Engineer: A histidine sits in a loop of this site, among cysteines and aspartates. The target is glutaminyl-tRNA synthetase from Flavobacteriaceae, possibly just one domain: MKKTVLILGLLFSFIACKKNYTSYNNVQAEASCGQCMFDMDGSGCDLAVKIEEEYYFIEGTAIDDYGDAHADDGFCKAIKKVTISGKAANGKINVSSFKINEE

The starting nanobody, numbered sequentially along its chain, is: QVQLVESGGGLVQAGGSLRLSCAASGSITGIFFMGWYRQAPGKQRELVAAIYRKGGTDYADSVKGRFTLSRDNAKNTVYLQMNSLKPEDTAVYYCNVFAGVDYWGQGTQVTVSS

Predicted structure:
């Protein structure tokens, strides 16, 4: 009677998760208003990035830091190609660099 | 074709209130945001207020706490309640809808006398 139950209990004891993050170093991505252009959760217009199949709201810089967000080429009206570095976790990326690509 | 029709502008004394309305005459699909811009003589057009598809709002710093943007849930009309008006609010106010392209109203004059 001291069967598989002991093994299952040991597996339970080793599920101690630390906070994990994904690091990005100078990767190509698309940035825009997350809620409007990427259909992300929330009610506002906050700067976000799509990196491959992952979507993150951006921390460390804001949508208004890049001129008029509601201008024709602003992040509320356009998706722009960017080069980004940062740490991503919990649907957010803390950027260490964020540059809008030329051309 | 879609037309945006503004109403509610006019002359008001400083400290007064106005309510602007903007109604769309047709269907617009894929709306990202709706709102109001203004242009004073000798100035560039500036955003006054925007309401986003999911209901959030943004305001120019100069109007925060005095202006309130709201939307009819039928999604064809936005309102701008302008309280505590100042002479520097004098401008032509333009309704705007952005849905991948811009739709603009003809503008309504707001004049705030001291």
């Amino acid at each position: 009677m001291k069967k598989t139950v002991l093994i299952l209990g040991l597996l339970f004891s080793f599920i101690a998760c630390k906070k994990n993050y994904t690091s990005y170093n100078n990767v190509q991505a698309e940035a825009s208003c997350g809620q409007c252009m990427f259909d992300m959760d929330g009610s506002g217009c906050d700067l976000a990035v799509k990196i491959e199949e992952e979507y993150y709201f951006i921390e460390g810089t804001a949508i208004d830091d890049y001129g008029d967000a509601h201008a024709d080429d602003g992040f509320c009206k356009a998706i722009k190609k960017v080069t980004i570095s940062g740490k991503a976790a919990n649907g957010k990326i803390n950027v260490s660099s964020f540059k809008i690509n030329e051309e | 074709q879609v037309q945006l029709v503004e109403s509610g502008g006019g002359l008001v004394q400083a400290g007064g209130s106005l309510r602007l309305s903007c109604a769309a005459s047709g269907s617009i699909t894929g709306i990202f945001f709706m709102g109001w811009y203004r242009q004073a003589p000798g100035k560039q057009r500036e955003l006054v207020a925007a309401i986003y598809r999911k209901g959030g709002t943004d305001y120019a710093d100069s109007v925060k706490g005095r202006f309130t943007l709201s939307r009819d849930n039928a999604k064809n009309t936005v309102y701008l309640q302008m309280n505590s008006l100042k002479p520097e609010d004098t401008a032509v106010y333009y309704c705007n809808v952005f849905a991948g392209v811009d739709y603009w109203g003809q503008g309504t004059q707001v004049t705030v006398s001291s």

Analyst: That histidine is the target's H70. The site also includes helical Q35 to M37, a loop from D39 to C45, and D72, C76 and K77. All structures and outcomes here are computed, not measured.

Engineer: Take Y52->R + G55->L in the binder's CDR2. Y52 lies against target C36, G44 and C45 and hydrogen-bonds to H70, while G55 grazes S43.

Analyst: The variant is predicted to bind far worse, with no reliable pose. Losing the ring or crowding the turn could each be responsible.

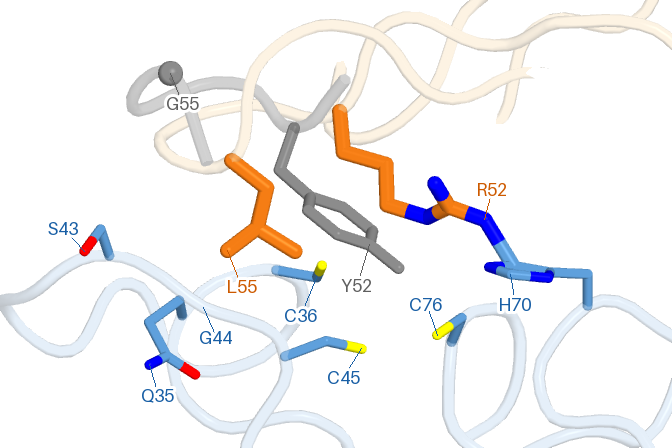
Y52->R + G55->L near target C36, S43 and H70, with old side chains gray, new ones orange and target residues blue. These views use one predicted model apiece and draw its polar contacts as dashes; some don't hold up in repeat predictions, and the text doesn't count them.

Engineer: What about F32->M + Y52->G? F32, in CDR1, rests on target M37, and Y52 reaches from C36 to H70.

Analyst: Together they are expected to hurt badly, and no dependable complex emerges. Glycine may leave a cavity, though methionine could share the blame.

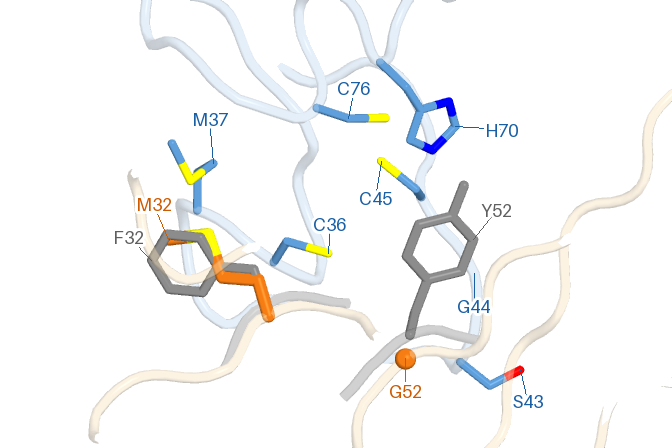
F32->M + Y52->G beside target C36, M37 and H70.

Engineer: And F32->R alone, replacing that ring on M37?

Analyst: It is predicted to bind better and becomes the working design. Arginine contacts target C36 as well as M37, so its long, flexible stem probably covers this helix more fully.

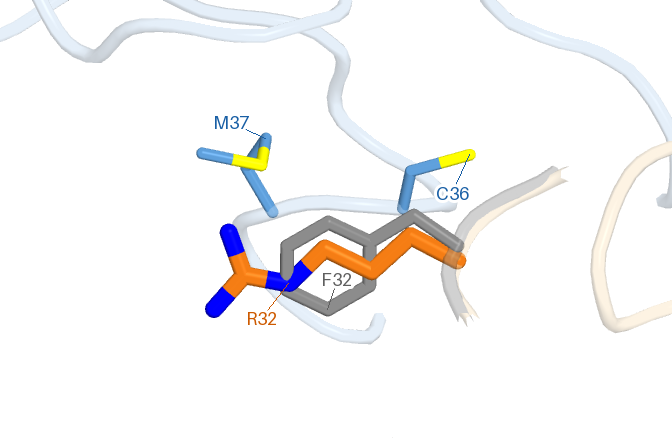
F32->R against target C36 and M37.

Engineer: Next is F33->N + G55->Y + F98->W. F33 touches target H70, C76 and K77, G55 is near S43, and F98 in CDR3 leans on K77.

Analyst: Predicted binding is much worse, and the placement is uncertain. One nonpolar contact turns polar while other positions swell, so the causes can't be separated.

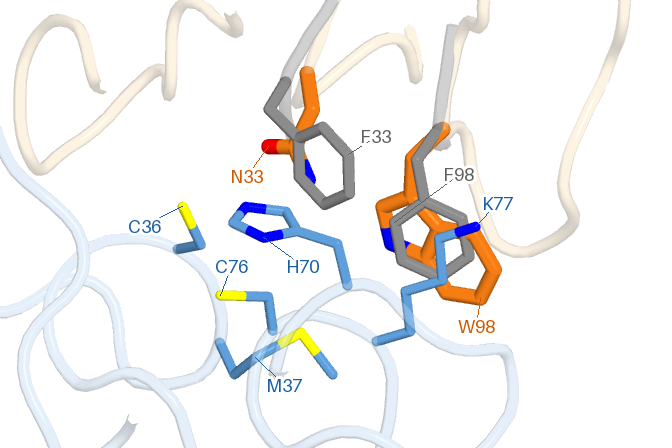
F33->N and F98->W around target H70, C76 and K77.

Engineer: How does R32->N + N96->D fare? R32 covers target C36 and M37, and N96 brushes K77.

Analyst: I expect it to hurt greatly, as no convincing pose appears. Aspartate might seem to suit a nearby lysine, but asparagine may be too short for the helix. Neither is isolated.

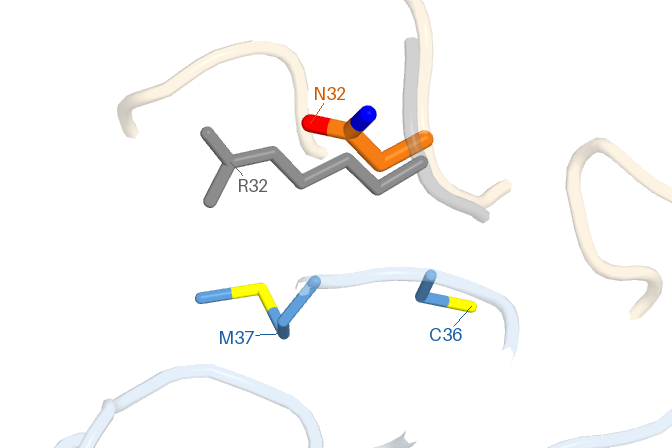
R32->N beside target C36 and M37.

Engineer: Consider G30->R + F33->W + K54->N. G30 has no lasting contact, F33 meets target H70, C76 and K77, and K54 hydrogen-bonds to M40's backbone while lying along G42 and S43.

Analyst: This set is predicted to bind far worse, without a trustworthy pose. Tryptophan's bulk or the lost lysine could matter.

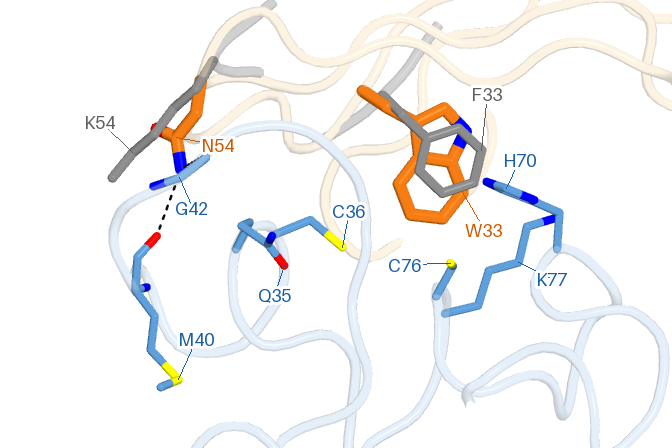
K54->N and F33->W near target M40, G42, H70 and C76.

Engineer: What does Y52->N do by itself, giving up the ring against C36, G44, C45 and H70?

Analyst: Predicted binding is about unchanged, so the working design stays. Asparagine only skims target Q35 and G42. Binder F33 shifts from H70 and C76 to C36, and R32 gains a salt bridge with D39. That rearrangement may compensate.

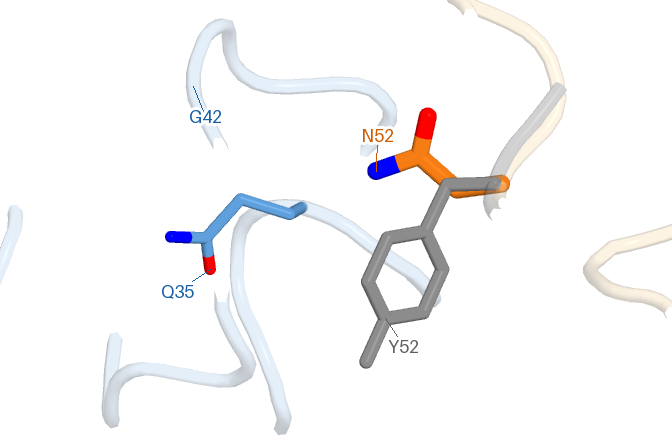
Y52->N with target Q35 and G42.

Engineer: And Y52->L, putting a branched hydrocarbon on that same surface?

Analyst: That is expected to hurt severely, leaving no credible pose. Hydrophobicity alone apparently can't replace tyrosine's shape and hydroxyl.

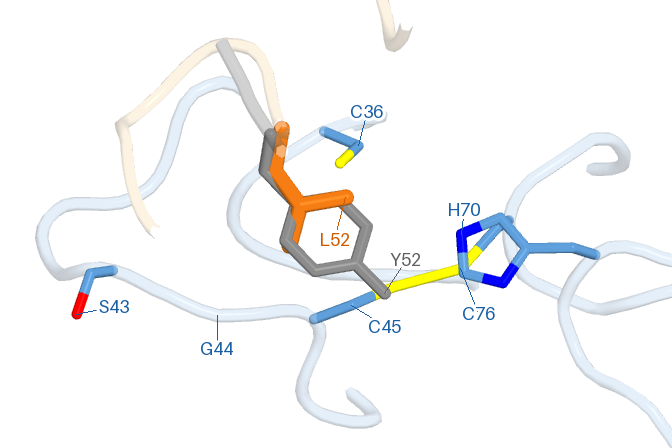
Y52->L near target C36, G44, C45 and H70.

Engineer: Now R32->K + K54->Q + F98->L. The old residues touch the target's C36 and M37, its M40 loop, and K77, respectively.

Analyst: The prediction is far worse binding and an unresolved pose. Each substitution looks mild, but together they remove a guanidinium group, a charge and a ring. None can be singled out.

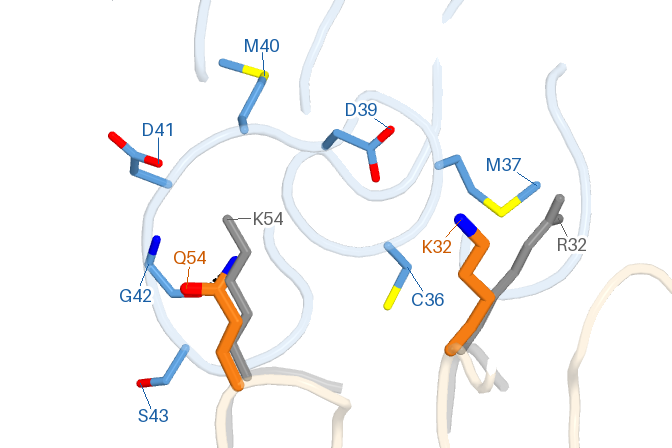
K54->Q and R32->K beside target M37, D39 and M40.

Engineer: What of F33->W + F98->S? Both phenylalanines touch target K77, and F33 also meets H70 and C76.

Analyst: The pair is predicted to bind much worse, with no settled placement. A larger ring may fail to make up for a shrunken neighbor.

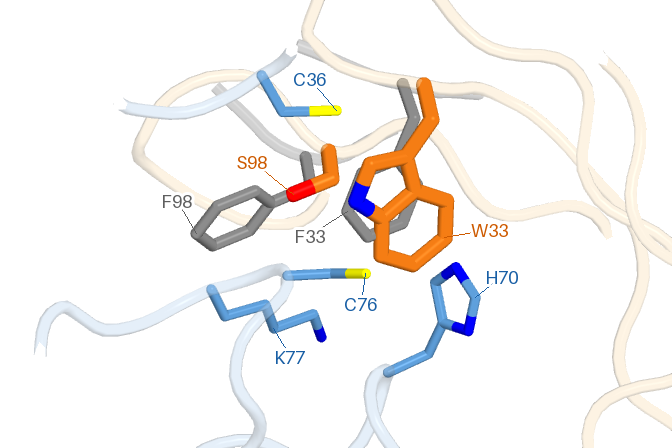
F33->W + F98->S around target H70, C76 and K77.

Engineer: Suppose only F98->A changes, trimming the ring on K77.

Analyst: That alone is expected to hurt heavily, and the pose becomes unreliable. Lysine has a long hydrocarbon stem, which probably needs more nonpolar cover than a methyl group offers.

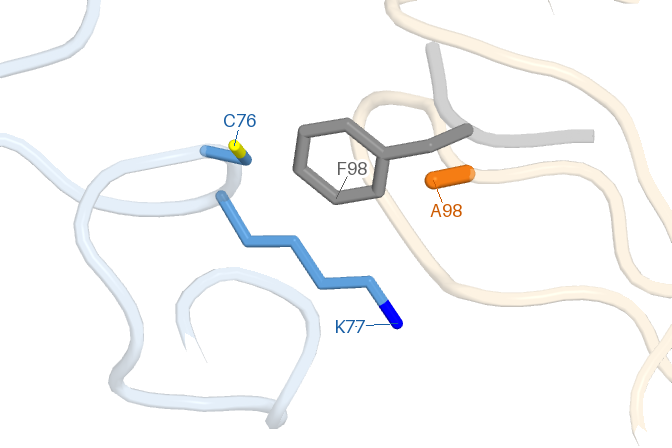
F98->A next to target C76 and K77.

Engineer: Then R53->N + D58->H in CDR2. R53 hydrogen-bonds to target Q35's backbone and pairs with D39, while D58 hardly reaches H70.

Analyst: This variant is predicted to bind better and takes over as the working design. N53 has no stable contact, but H58 settles against target H70. Binder K54 gains a hydrogen bond to D39's backbone, and the loop's backbone link moves from S43 to G44. Added packing on H70 is a plausible reason, though neither substitution is isolated.

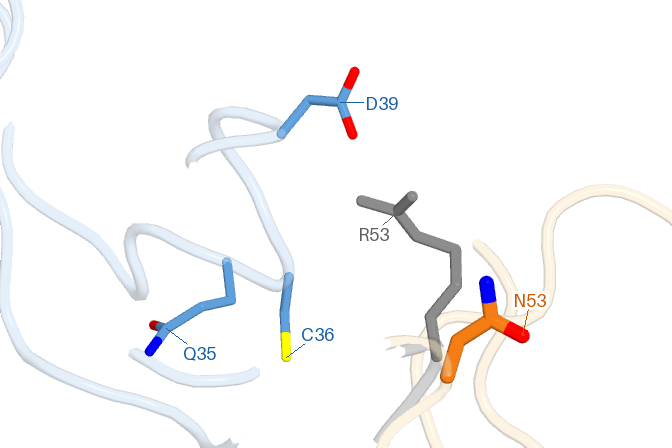
R53->N near target Q35, C36 and D39.

Engineer: What about F33->L + N53->R + F98->L? F33 contacts target H70, C76 and K77, N53 holds nothing steadily, and F98 now touches M37 and K77.

Analyst: The combination is expected to help, and all three enter the working design. L33 only grazes H70 and C76, while L98 still covers K77. The restored R53 hydrogen-bonds to C36's backbone and forms a salt bridge with D39. Binder framework residue R45 pairs with target D72, and G56 regains its bond to S43. Smaller side chains may let these charges meet, but the credit is shared.

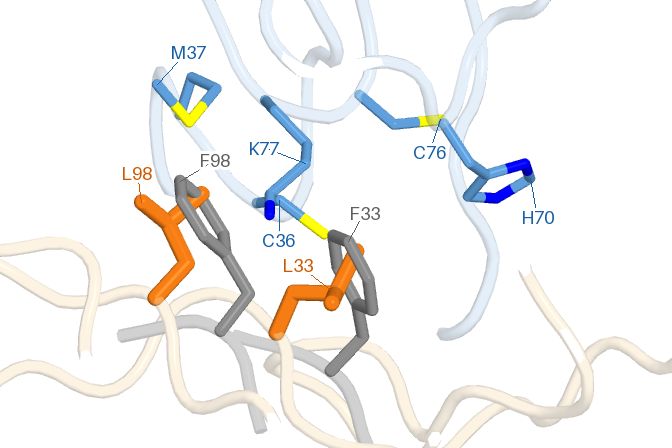
F33->L and F98->L around target M37, H70, C76 and K77.

Engineer: How about R32->I, where arginine lies on C36 and M37?

Analyst: It is predicted to bind worse. Isoleucine touches the same residues, so local packing doesn't explain the drop. Binder K54 loses its salt bridge to target D41, which may contribute, as may having less positive charge near an acidic loop.

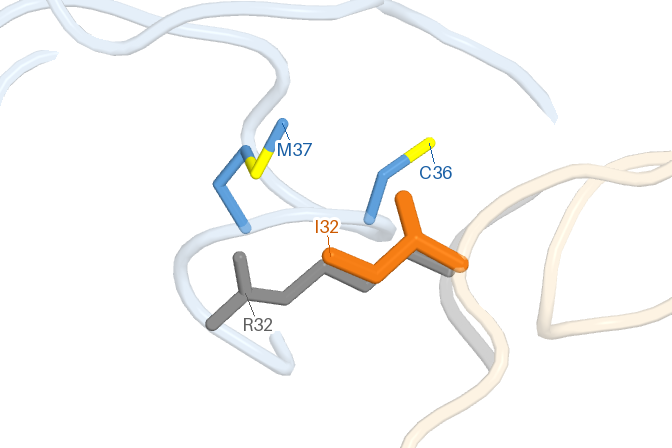
R32->I against target C36 and M37.

Engineer: Take K54->L + G56->Y. K54 pairs with target D39 and D41 and hydrogen-bonds to the D39 and M40 backbone. G56 bonds backbone to backbone with S43.

Analyst: Expect this to hurt greatly. L54 merely rests on D39, without the polar bonds. Y56 spreads over target C36 and S43 to C45, while binder Y52 loses G44 and C45. The new ring seems to displace the existing one.

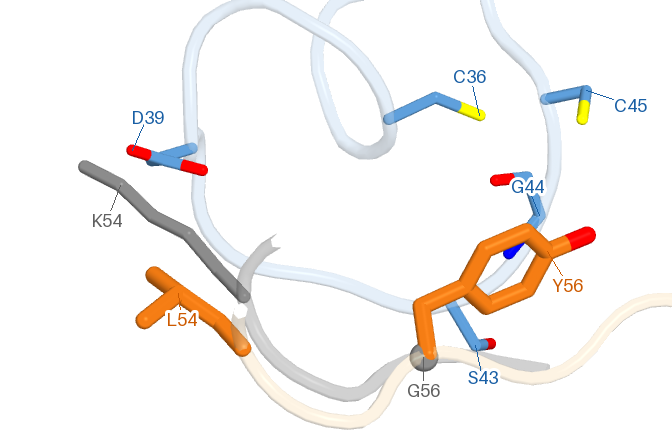
K54->L + G56->Y with target C36, D39, G44 and C45.

Engineer: What happens with Y52->R alone? Tyrosine still meets C36, G44, C45 and H70.

Analyst: Binding is predicted to be far worse, with no clear pose. A flexible, charged chain probably fits poorly on this largely uncharged patch.

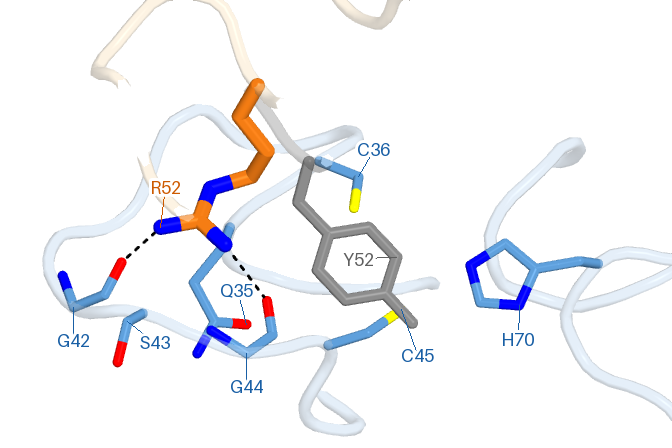
Y52->R near target C36, G44, C45 and H70.

Engineer: And Y52->S, putting a short hydroxyl side chain on that patch?

Analyst: It too is predicted to bind far worse. Serine scarcely reaches target Q35 and C36. Binder R32 picks up D39, but R53 loses its hold on C36. A similar R32 bridge accompanies the tolerated asparagine, in an earlier background, so the contacts don't fully explain the difference.

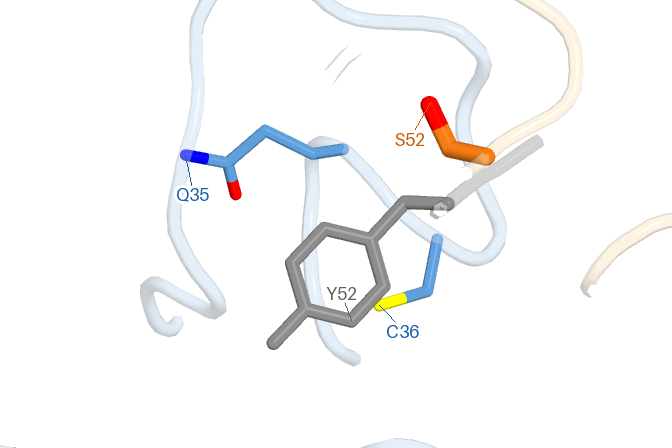
Y52->S with target Q35 and C36.

Engineer: What about G56->H, at the backbone link to S43?

Analyst: A large loss is predicted. Histidine contacts target Q35 and C36 and hydrogen-bonds to G44's backbone, but binder Y52 loses G44, and R32 and R53 loosen from C36. As with tyrosine here, a ring appears to push its neighbors aside.

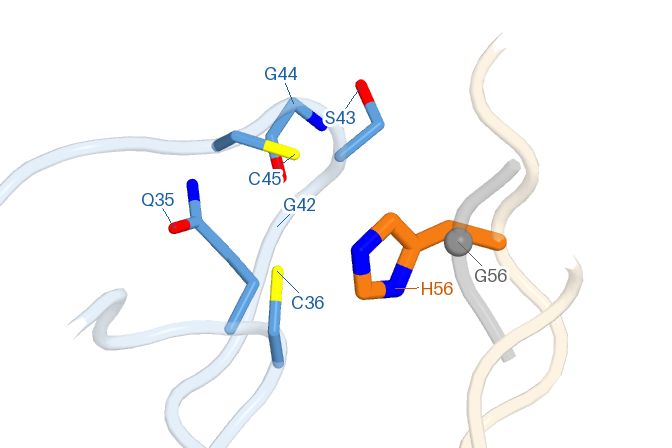
G56->H beside target Q35, C36, S43 and G44.

Engineer: Consider R32->K + L33->D + R53->K. R32 covers target C36 and M37, L33 skims H70 and C76, and R53 holds C36 and D39.

Analyst: These are expected to hurt badly, and no firm pose results. Lysines keep the charge without arginine's broad bonding group, and aspartate may be costly to bury. Any could contribute.

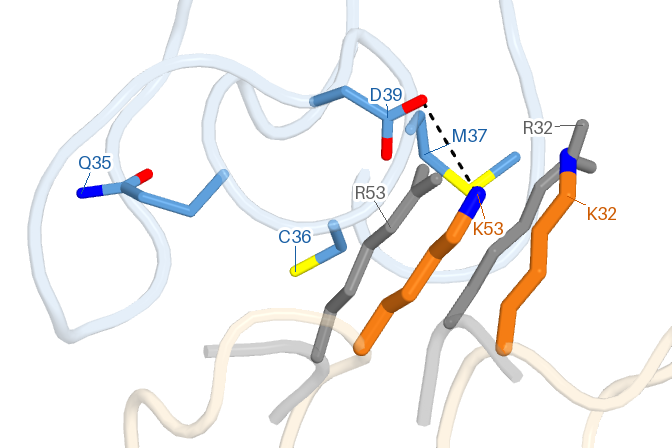
R53->K and R32->K near target C36, M37 and D39.

Engineer: Which design comes out best?

Analyst: The one carrying F32->R + F33->L + D58->H + F98->L. It has a confidently modelled interface and is predicted to bind far better than the start: QVQLVESGGGLVQAGGSLRLSCAASGSITGIRLMGWYRQAPGKQRELVAAIYRKGGTHYADSVKGRFTLSRDNAKNTVYLQMNSLKPEDTAVYYCNVLAGVDYWGQGTQVTVSS

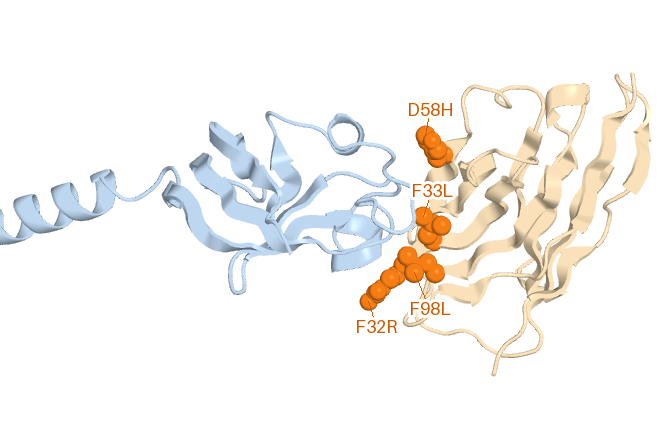
The final complex, with the target pale blue, the binder pale orange and side chains that differ from the start as orange spheres.

Engineer: So what does this target want from a binder?

Analyst: The predictions favor positive charge toward its aspartates: binder R53 and K54 at D39 and D41, and R45 at D72. Arginine is preferred at binder position 32, over the helix. Target H70 is surrounded by the binder's Y37, L47, Y52 and H58, with tyrosine the safest choice at 52 and asparagine the only tolerated substitute tried. Target K77 takes a sizeable nonpolar side chain at 98, plus polar partners in binder N96 and D102. Leucine at 33 and 98 fares well alongside R53.

The predictions argue against rings replacing G56, alanine at 98, isoleucine at 32, and leucine, arginine or serine at 52. Every variant that replaces K54 also fares poorly, though always with other substitutions present.